Scientist: The binder covers one face of a helix, the loop after it and the C-terminal region of small ribosomal subunit protein bS20 from Mesomycoplasma hyopneumoniae. It is an antibody Fv, numbered sequentially along each chain.

The target sequence is: MANIKSKIKSITKMQKARARNNAIKSRVKTAIKKAKIAISTDASNKSDLIAKAHSEISKAKSKGVFHKNKANRKISRLNLFANTYTTPAQ

The starting design is: VH: QITLKESGPTLVKPTQTLTLTCTFSGFSLNTDDIGVSWIRQPPGKALEWLASIYYFDMKENNPSLKSRLTVTKDTSKNQVVLTMTNMDPVDTATYYCARRENPGGYRFTPTIWGQGTLVTVSS VL: DIQMTQSPSSLSTSVGDRVTITCRASQDIYFFLAWYQQKPGKAPKLLIYAASNLQSGVASRFSGSGSGTDFTFTISSLQPEDVATYFCQQLSKYAQTFGQGTKLEIK

How do they meet?

Colleague: All structures and outcomes here are computed, with each change judged from a modelled interface rather than a measurement. VH CDR-H2 lies along the target's helix, around Lys33, Lys34, Ile37 and Thr41, while CDR-H3 hydrogen-bonds to its Ser40. VL CDR-L3 reaches target Asp42, and CDR-L1 covers the tail around Tyr85.

Scientist: Take VL S92A, K93R and Y94N in CDR-L3. The serine and lysine graze target Asp42, and the tyrosine's backbone hydrogen-bonds to it. What happens?

Colleague: Computed binding goes down sharply, and the starting design remains the parent sequence. No reliable pose emerges, so contacts cannot tell us which substitution is responsible.

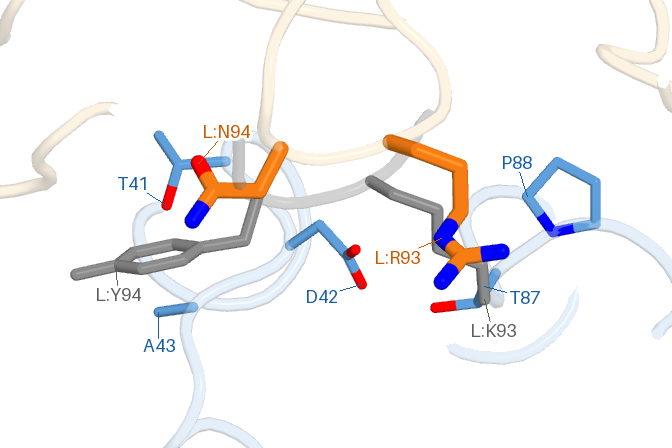
VL K93R and Y94N are shown near target Thr41, Asp42 and Thr87, with old side chains gray, new ones orange and target residues blue. Dashes in these pictures mark polar contacts in a single prediction; the description keeps to bonds found in a majority of the models.

Scientist: What about VH N102P with VL Y30G and K93R? The asparagine hydrogen-bonds to target Ser40, the tyrosine rests on Tyr85 and Thr86, and the lysine brushes Asp42.

Colleague: Computed binding holds about level, so the parent sequence stays. VH Pro102 has no lasting contact and VL Gly30 only skims the tail, but VL Arg93 hydrogen-bonds to target Thr87. That and new bonds from VH Glu60 and Gly105 may offset the losses.

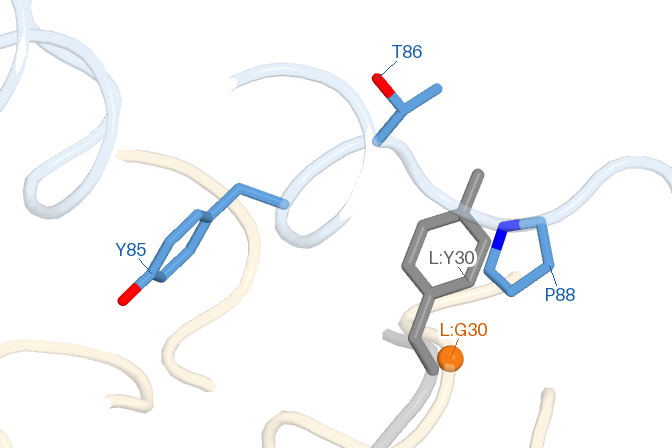
VL Y30G is shown beside target Tyr85, Thr86 and Pro88.

Scientist: And VH M58L with VL Y30S and F31Y? The methionine touches target Lys34, Ile37 and Ala38, while the rings cover Tyr85, Thr86 and Pro88.

Colleague: This sends computed binding far down, leaving the pose uncertain. Taking a ring off the tail may hurt, though the variant with glycine there held level, so the cause is unresolved.

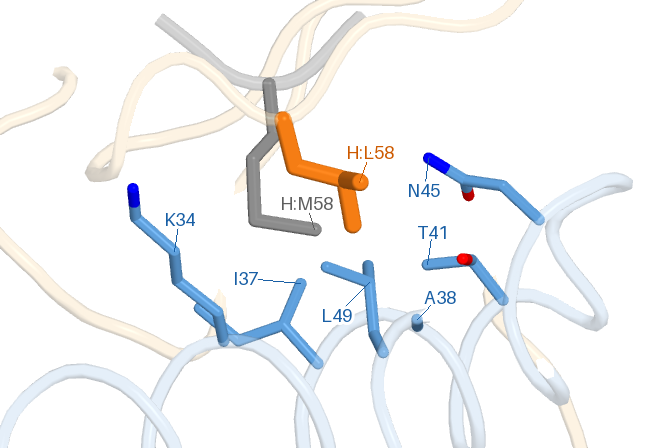
VH M58L is shown near target Lys34, Ile37 and Ala38.

Scientist: Suppose that helix-facing methionine takes VH M58E, while VL S92H and K93N replace the residues grazing target Asp42.

Colleague: Computed binding again goes down steeply, with no dependable pose. A carboxylate could be costly to bury beside target Ile37, but its effect is not isolated.

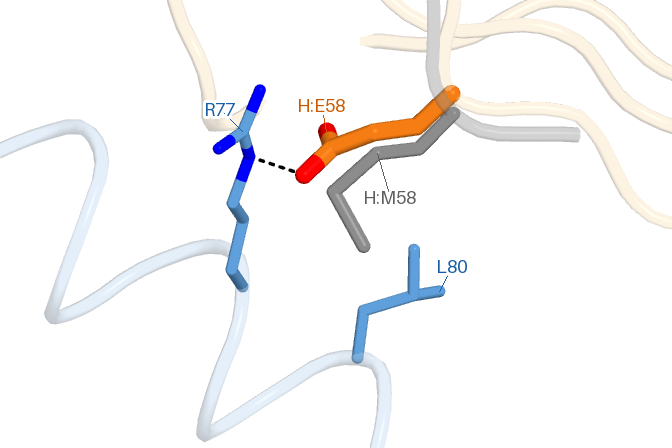
VH M58E is shown with target Arg77 and Leu80, with the old binder laid onto the new pose.

Scientist: How does VH M58Q fare with VH G105Y and R107M? In CDR-H3, the glycine skims target Ser40 and Phe81, and the arginine hydrogen-bonds to the Ile39 backbone.

Colleague: Computed binding goes a long way down, and the Fv cannot be placed with confidence. A polar group against the helix, a crowded loop or a lost hydrogen bond could each contribute.

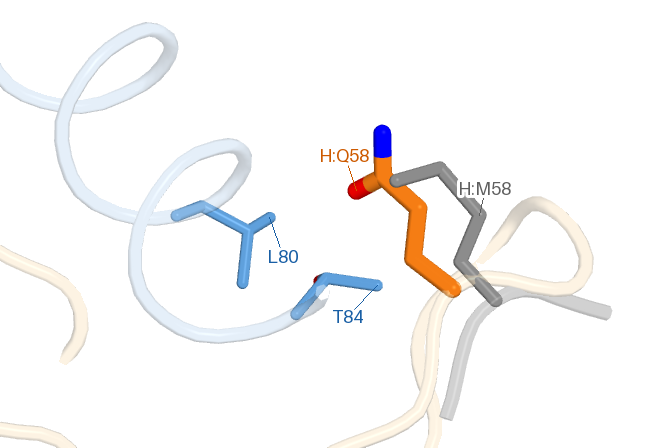
VH M58Q is shown with target Leu80 and Thr84, with the old binder overlaid on the new pose.

Scientist: Consider VH Y106S with VL F31L and F32M. These rings touch target Thr84, Pro88 and Tyr85 respectively, and the tyrosine's backbone bonds to Ser40.

Colleague: Down goes computed binding, by a wide margin. There is no trustworthy pose, but removing these rings together plausibly strips away much of the surface that holds the tail.

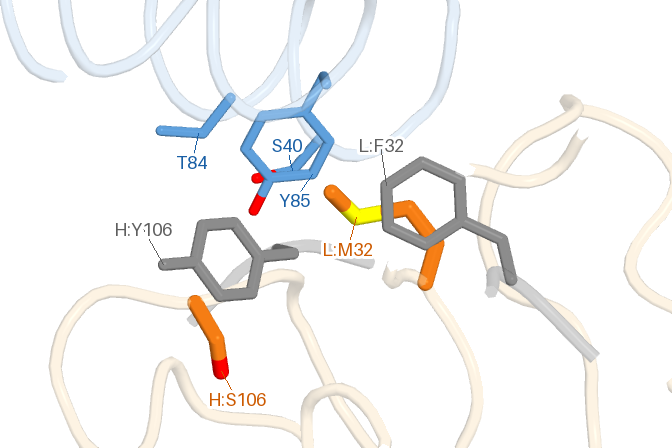
VH Y106S and VL F32M are shown near target Ser40, Thr84 and Tyr85.

Scientist: Still on the starting design, what do VH F56A, VH E60Q and VL Y30R do? The phenylalanine covers target Thr30, Lys33 and Lys34, the glutamate touches Ala43, and the tyrosine meets Tyr85 and Thr86.

Colleague: Computed binding goes up, and this variant becomes the parent sequence. VH Gln60 hydrogen-bonds to target Thr41, and VL Arg30 to the Tyr85 backbone. VH Ala56 keeps only target Lys34, while VH Asp32 gains a salt bridge to Lys33. A neutral amide may suit the loop bearing target Asp42 better than an acid does, though no substitution can take sole credit.

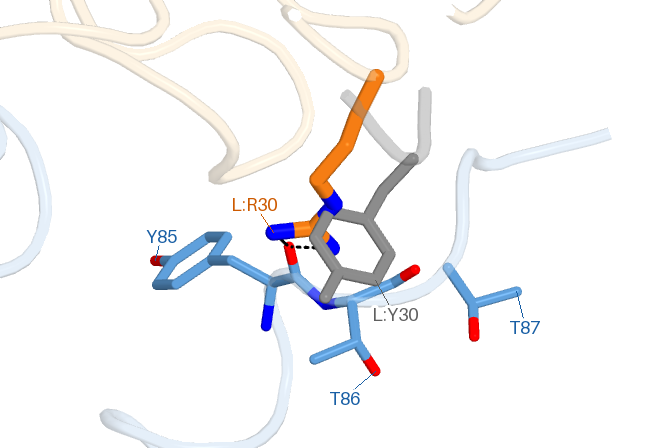
VL Y30R is shown beside target Tyr85, Thr86 and Thr87.

Scientist: What of VH Y54F with VL F31Y and Y94F? VH Tyr54 lies on target Ile37 and Thr41, VL Phe31 now lacks a stable partner, and VL Tyr94 contacts target Asp42 and Ala43.

Colleague: Computed binding is essentially unchanged, and none is kept. Both new phenylalanines preserve the packing, although the backbone bond to target Asp42 disappears, and VL Tyr31 reaches target Ala89. The removed hydroxyls appear dispensable in this combination.

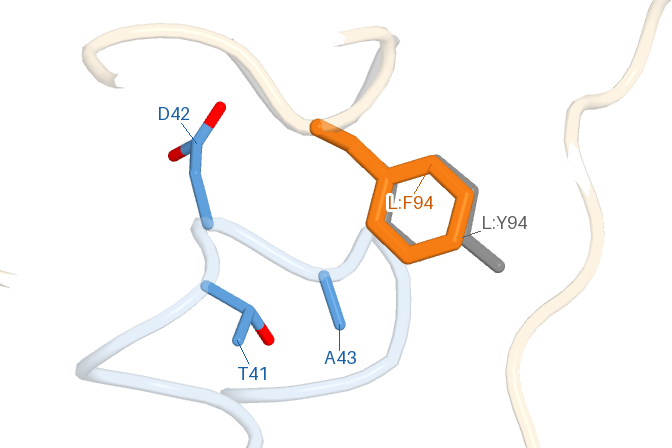
VL Y94F is shown with target Thr41, Asp42 and Ala43.

Scientist: Then take VH Q60Y, G105I and R107H. The glutamine bonds to target Thr41, the glycine's backbone bonds to Tyr85, and the arginine leans on Ser40.

Colleague: They drive computed binding far down and are dropped. No pose is convincing, so I can only suggest that the bulkier residues at VH 60 and 105 fit poorly.

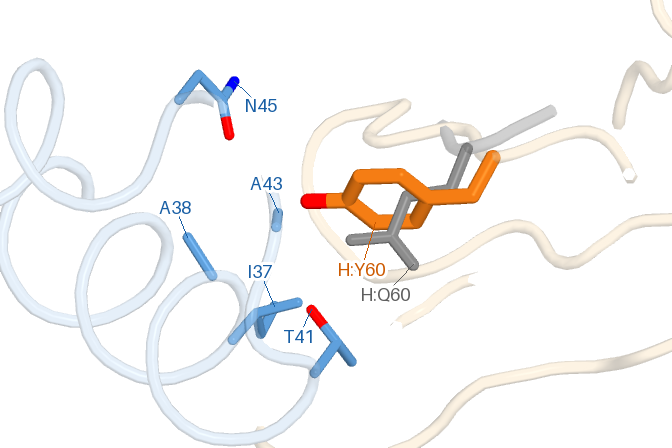
VH Q60Y is shown near target Ile37, Thr41 and Ala43.

Scientist: What follows from VH A56F, VH T109V and VL K93R? The alanine touches target Lys34, the CDR-H3 threonine has no persistent contact, and the lysine brushes Thr41 and Asp42.

Colleague: Computed binding goes up slightly, and all three enter the parent sequence. VH Phe56 again spans target Thr30, Lys33 and Lys34, though the salt bridge from VH Asp32 is lost. VH Val109 and VL Arg93 make little or no contact. Broader packing might explain the small gain, but it is not isolated.

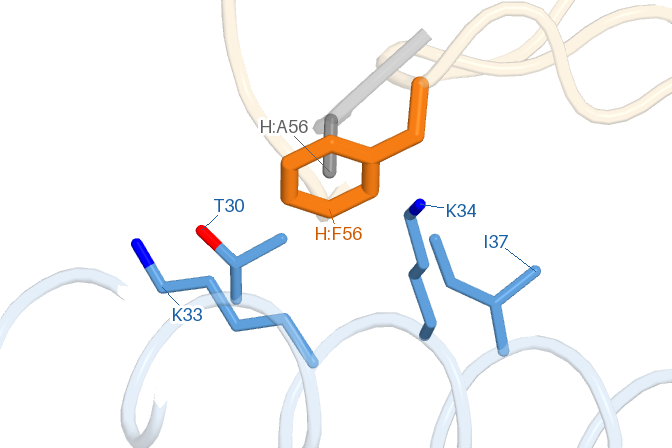
VH A56F is shown against target Thr30, Lys33 and Lys34.

Scientist: And VH M58L alone, where the methionine sits against target Lys34 and Ile37?

Colleague: Computed binding goes down, so methionine stays. Leucine keeps target Ile37 but loses Lys34, and the backbone bonds from CDR-H3 to target Tyr85 vanish. In this background, the shorter, branched side chain may seat the Fv differently.

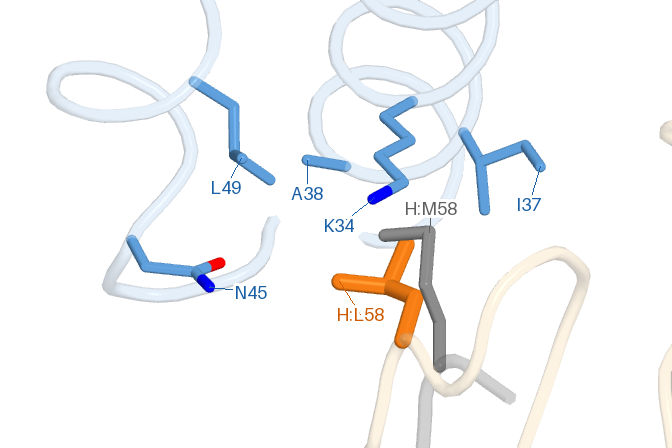
VH M58L is shown beside target Lys34, Ile37 and Ala38.

Scientist: What does VH F56N do by itself, replacing the ring over target Thr30, Lys33 and Lys34?

Colleague: It leaves computed binding about where it was, and phenylalanine is retained. The asparagine just grazes target Ile37 and the pose shifts, bringing VH Tyr55 onto the helix and VH Asp32 into a salt bridge with target Lys33. Neighbors seem able to compensate for the ring.

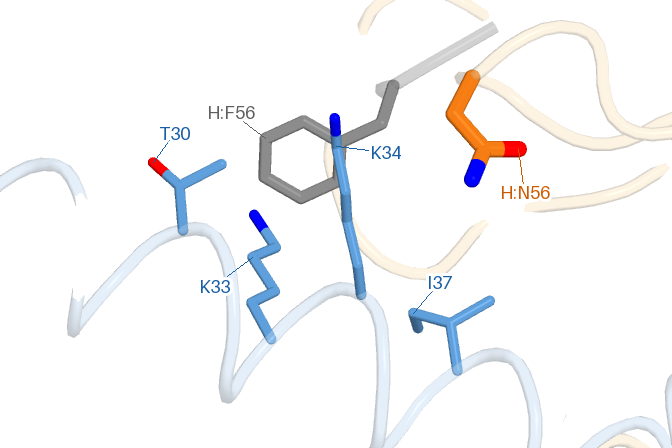
VH F56N is shown near target Thr30, Lys33, Lys34 and Ile37.

Scientist: How about VL R30Y? The arginine hydrogen-bonds to the backbone of target Thr84 and Thr87 and stretches along Thr87, Pro88 and Ala89.

Colleague: With this single substitution computed binding goes up, giving a new parent sequence. The tyrosine lies against target Tyr85 and Thr86 and bonds to the Thr86 backbone. VL Phe31 also reaches target Tyr85, and VH Tyr106 reaches Phe81. This aromatic cluster probably outweighs the backbone bonds CDR-H3 loses to target Tyr85.

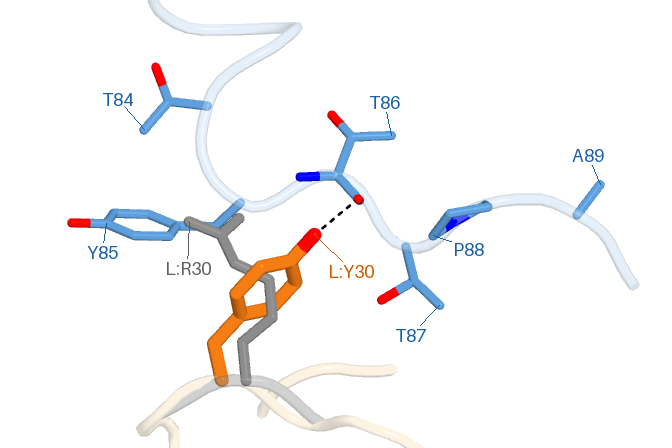
VL R30Y is shown along target Thr84 through Ala89.

Scientist: Now combine VH M58L, VH V109T and VL Y30R. The methionine covers target Lys34, Ile37 and Ala38, the valine has no regular partner, and the tyrosine holds Tyr85 and Thr86.

Colleague: Computed binding goes down heavily, and the variant is discarded. VH Leu58 misses target Ala38, VL Arg30 bonds to the Thr84 backbone, and VH Tyr106 leaves Phe81, Thr84 and Tyr85. Disruption of the cluster is a likely contributor.

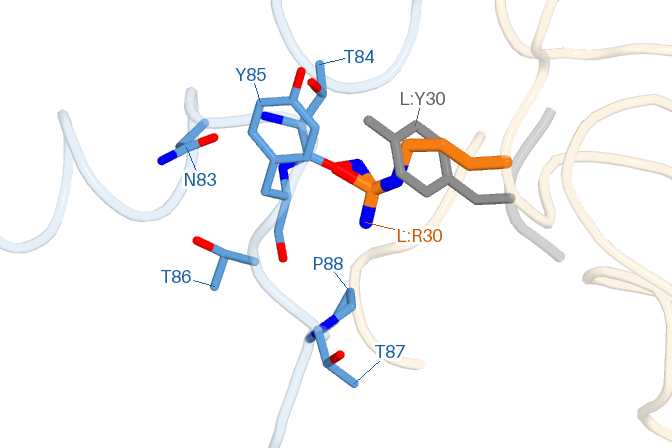
VL Y30R is shown with target Thr84, Tyr85 and Thr86.

Scientist: What if VL Y30R comes with VH Q60E and N102Q? The glutamine bonds to target Thr41, and the asparagine only brushes Ser40.

Colleague: That takes computed binding far down too, so nothing carries forward. The pose is unsettled, but changing the partners of target Thr41 and Tyr85 together may loosen both patches.

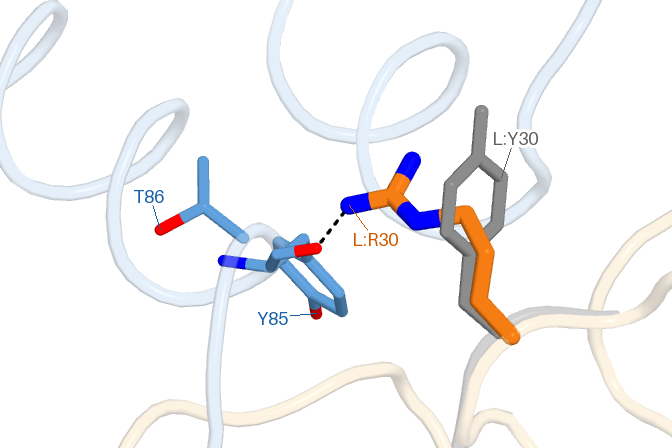
VL Y30R is shown with target Tyr85 and Thr86, with the old binder superposed on the new pose.

Scientist: And VL Y30R with VH Y55E and M58L? Alongside those same tail and helix contacts, this changes a CDR-H2 tyrosine that scarcely reaches target Ile37.

Colleague: Computed binding goes down, and the parent sequence stands. VH Glu55 forms a salt bridge with target Lys33, but VL Arg30 turns to Thr84, and VH Tyr106 comes off Phe81 and Thr84. The charge pair apparently cannot repay the disturbed packing.

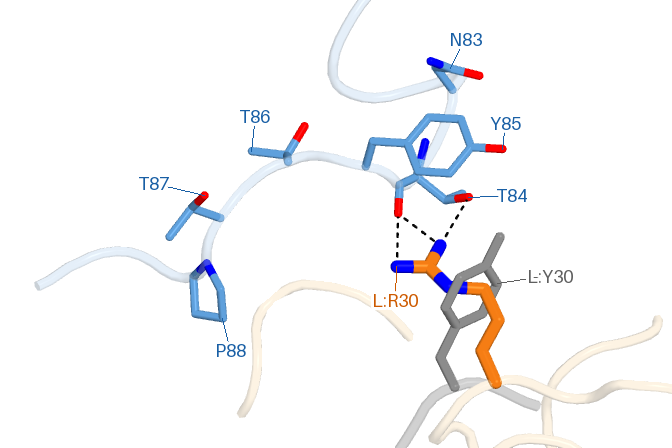
VL Y30R is shown along target Asn83 through Pro88.

Scientist: What about VH Y55L and M58L with VL Y94N? The VH residues meet the helix as before, while VL Tyr94 rests on target Asp42 and Ala43, its backbone bonded to Asp42.

Colleague: Here computed binding goes up, and all three join the parent sequence. VL Asn94 keeps that bond and adds side-chain hydrogen bonds to the backbone of target Thr41 and Asp42. VH Leu58 touches target Lys34 and Ile37, and VH Leu55 grazes Ile37. The small amide plausibly suits the loop's exposed backbone. Yet Y94N appeared in a losing variant and M58L lost alone, so the gain seems to depend on context.

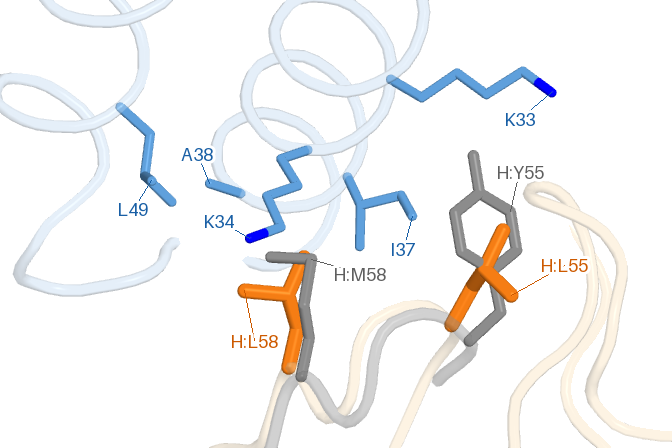
VH M58L and Y55L are shown near target Lys33, Lys34 and Ile37.

Scientist: How do VH F56Y, Q60N and Y106S fare? The phenylalanine lines the helix, the glutamine contacts target Thr41 and Ala43, and the tyrosine covers Phe81, Thr84 and Tyr85.

Colleague: Computed binding goes down, so they are left out. VH Tyr56 keeps the helix contacts and VH Asn60 still bonds to target Thr41. VH Ser106 retains target Tyr85 and the backbone bond to Ser40, but loses Phe81 and Thr84. Reduced packing at VH 106 and 60 may be the cost.

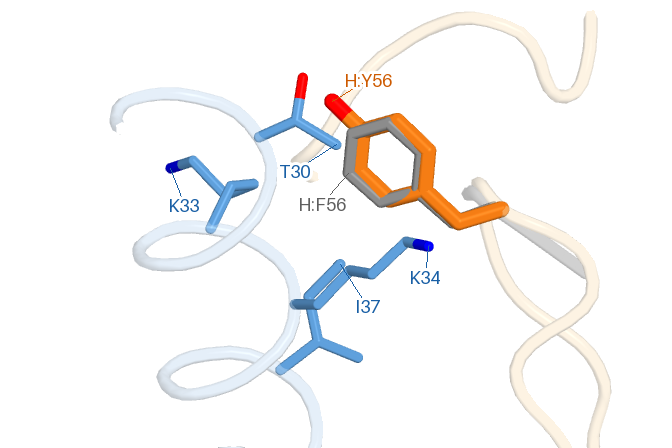
VH F56Y is shown against target Thr30, Lys33, Lys34 and Ile37.

Scientist: Which design comes out best overall?

Colleague: The one carrying VH Y55L, M58L, E60Q and T109V with VL K93R and Y94N. Its computed binding is far above the start's, and its interface is predicted with confidence.

Its sequence is: VH: QITLKESGPTLVKPTQTLTLTCTFSGFSLNTDDIGVSWIRQPPGKALEWLASIYLFDLKQNNPSLKSRLTVTKDTSKNQVVLTMTNMDPVDTATYYCARRENPGGYRFVPTIWGQGTLVTVSS VL: DIQMTQSPSSLSTSVGDRVTITCRASQDIYFFLAWYQQKPGKAPKLLIYAASNLQSGVASRFSGSGSGTDFTFTISSLQPEDVATYFCQQLSRNAQTFGQGTKLEIK

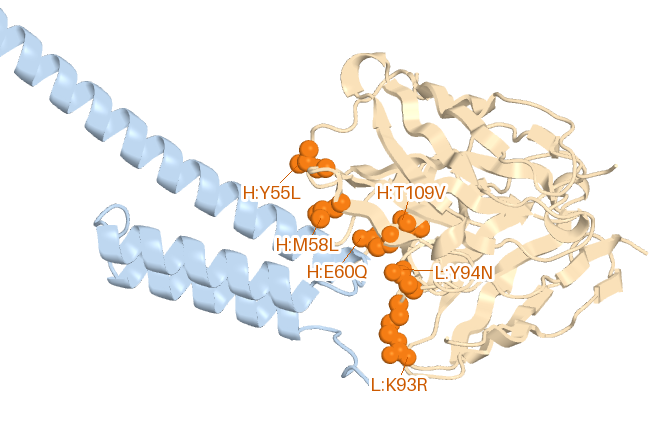
The whole final complex is shown with the target pale blue, the binder pale orange and side chains that differ from the start as orange spheres.

Scientist: So what does this target want from a binder?

Colleague: The predictions favor aromatic rings around target Tyr85, supplied by VL Tyr30, Phe31 and Phe32 and by VH Tyr106, which also covers target Phe81. Tyrosine over arginine at VL 30 is the clearest preference, because a single substitution shows it.

Around target Thr41 and Asp42, they favor neutral hydrogen-bonding amides, VH Gln60 and VL Asn94, though both arrive with other substitutions. Along target Lys34 and Ile37 they favor hydrophobic cover, with a ring at VH 54 and methionine or, in a suitable background, leucine at VH 58. VH Phe56 extends that cover but is replaceable.

They argue against removing several tail-facing rings at once, or trading that packing for a salt bridge. Polar residues at VH 58 and bulky replacements for VH Gly105 also look risky, although that evidence comes only from combined substitutions.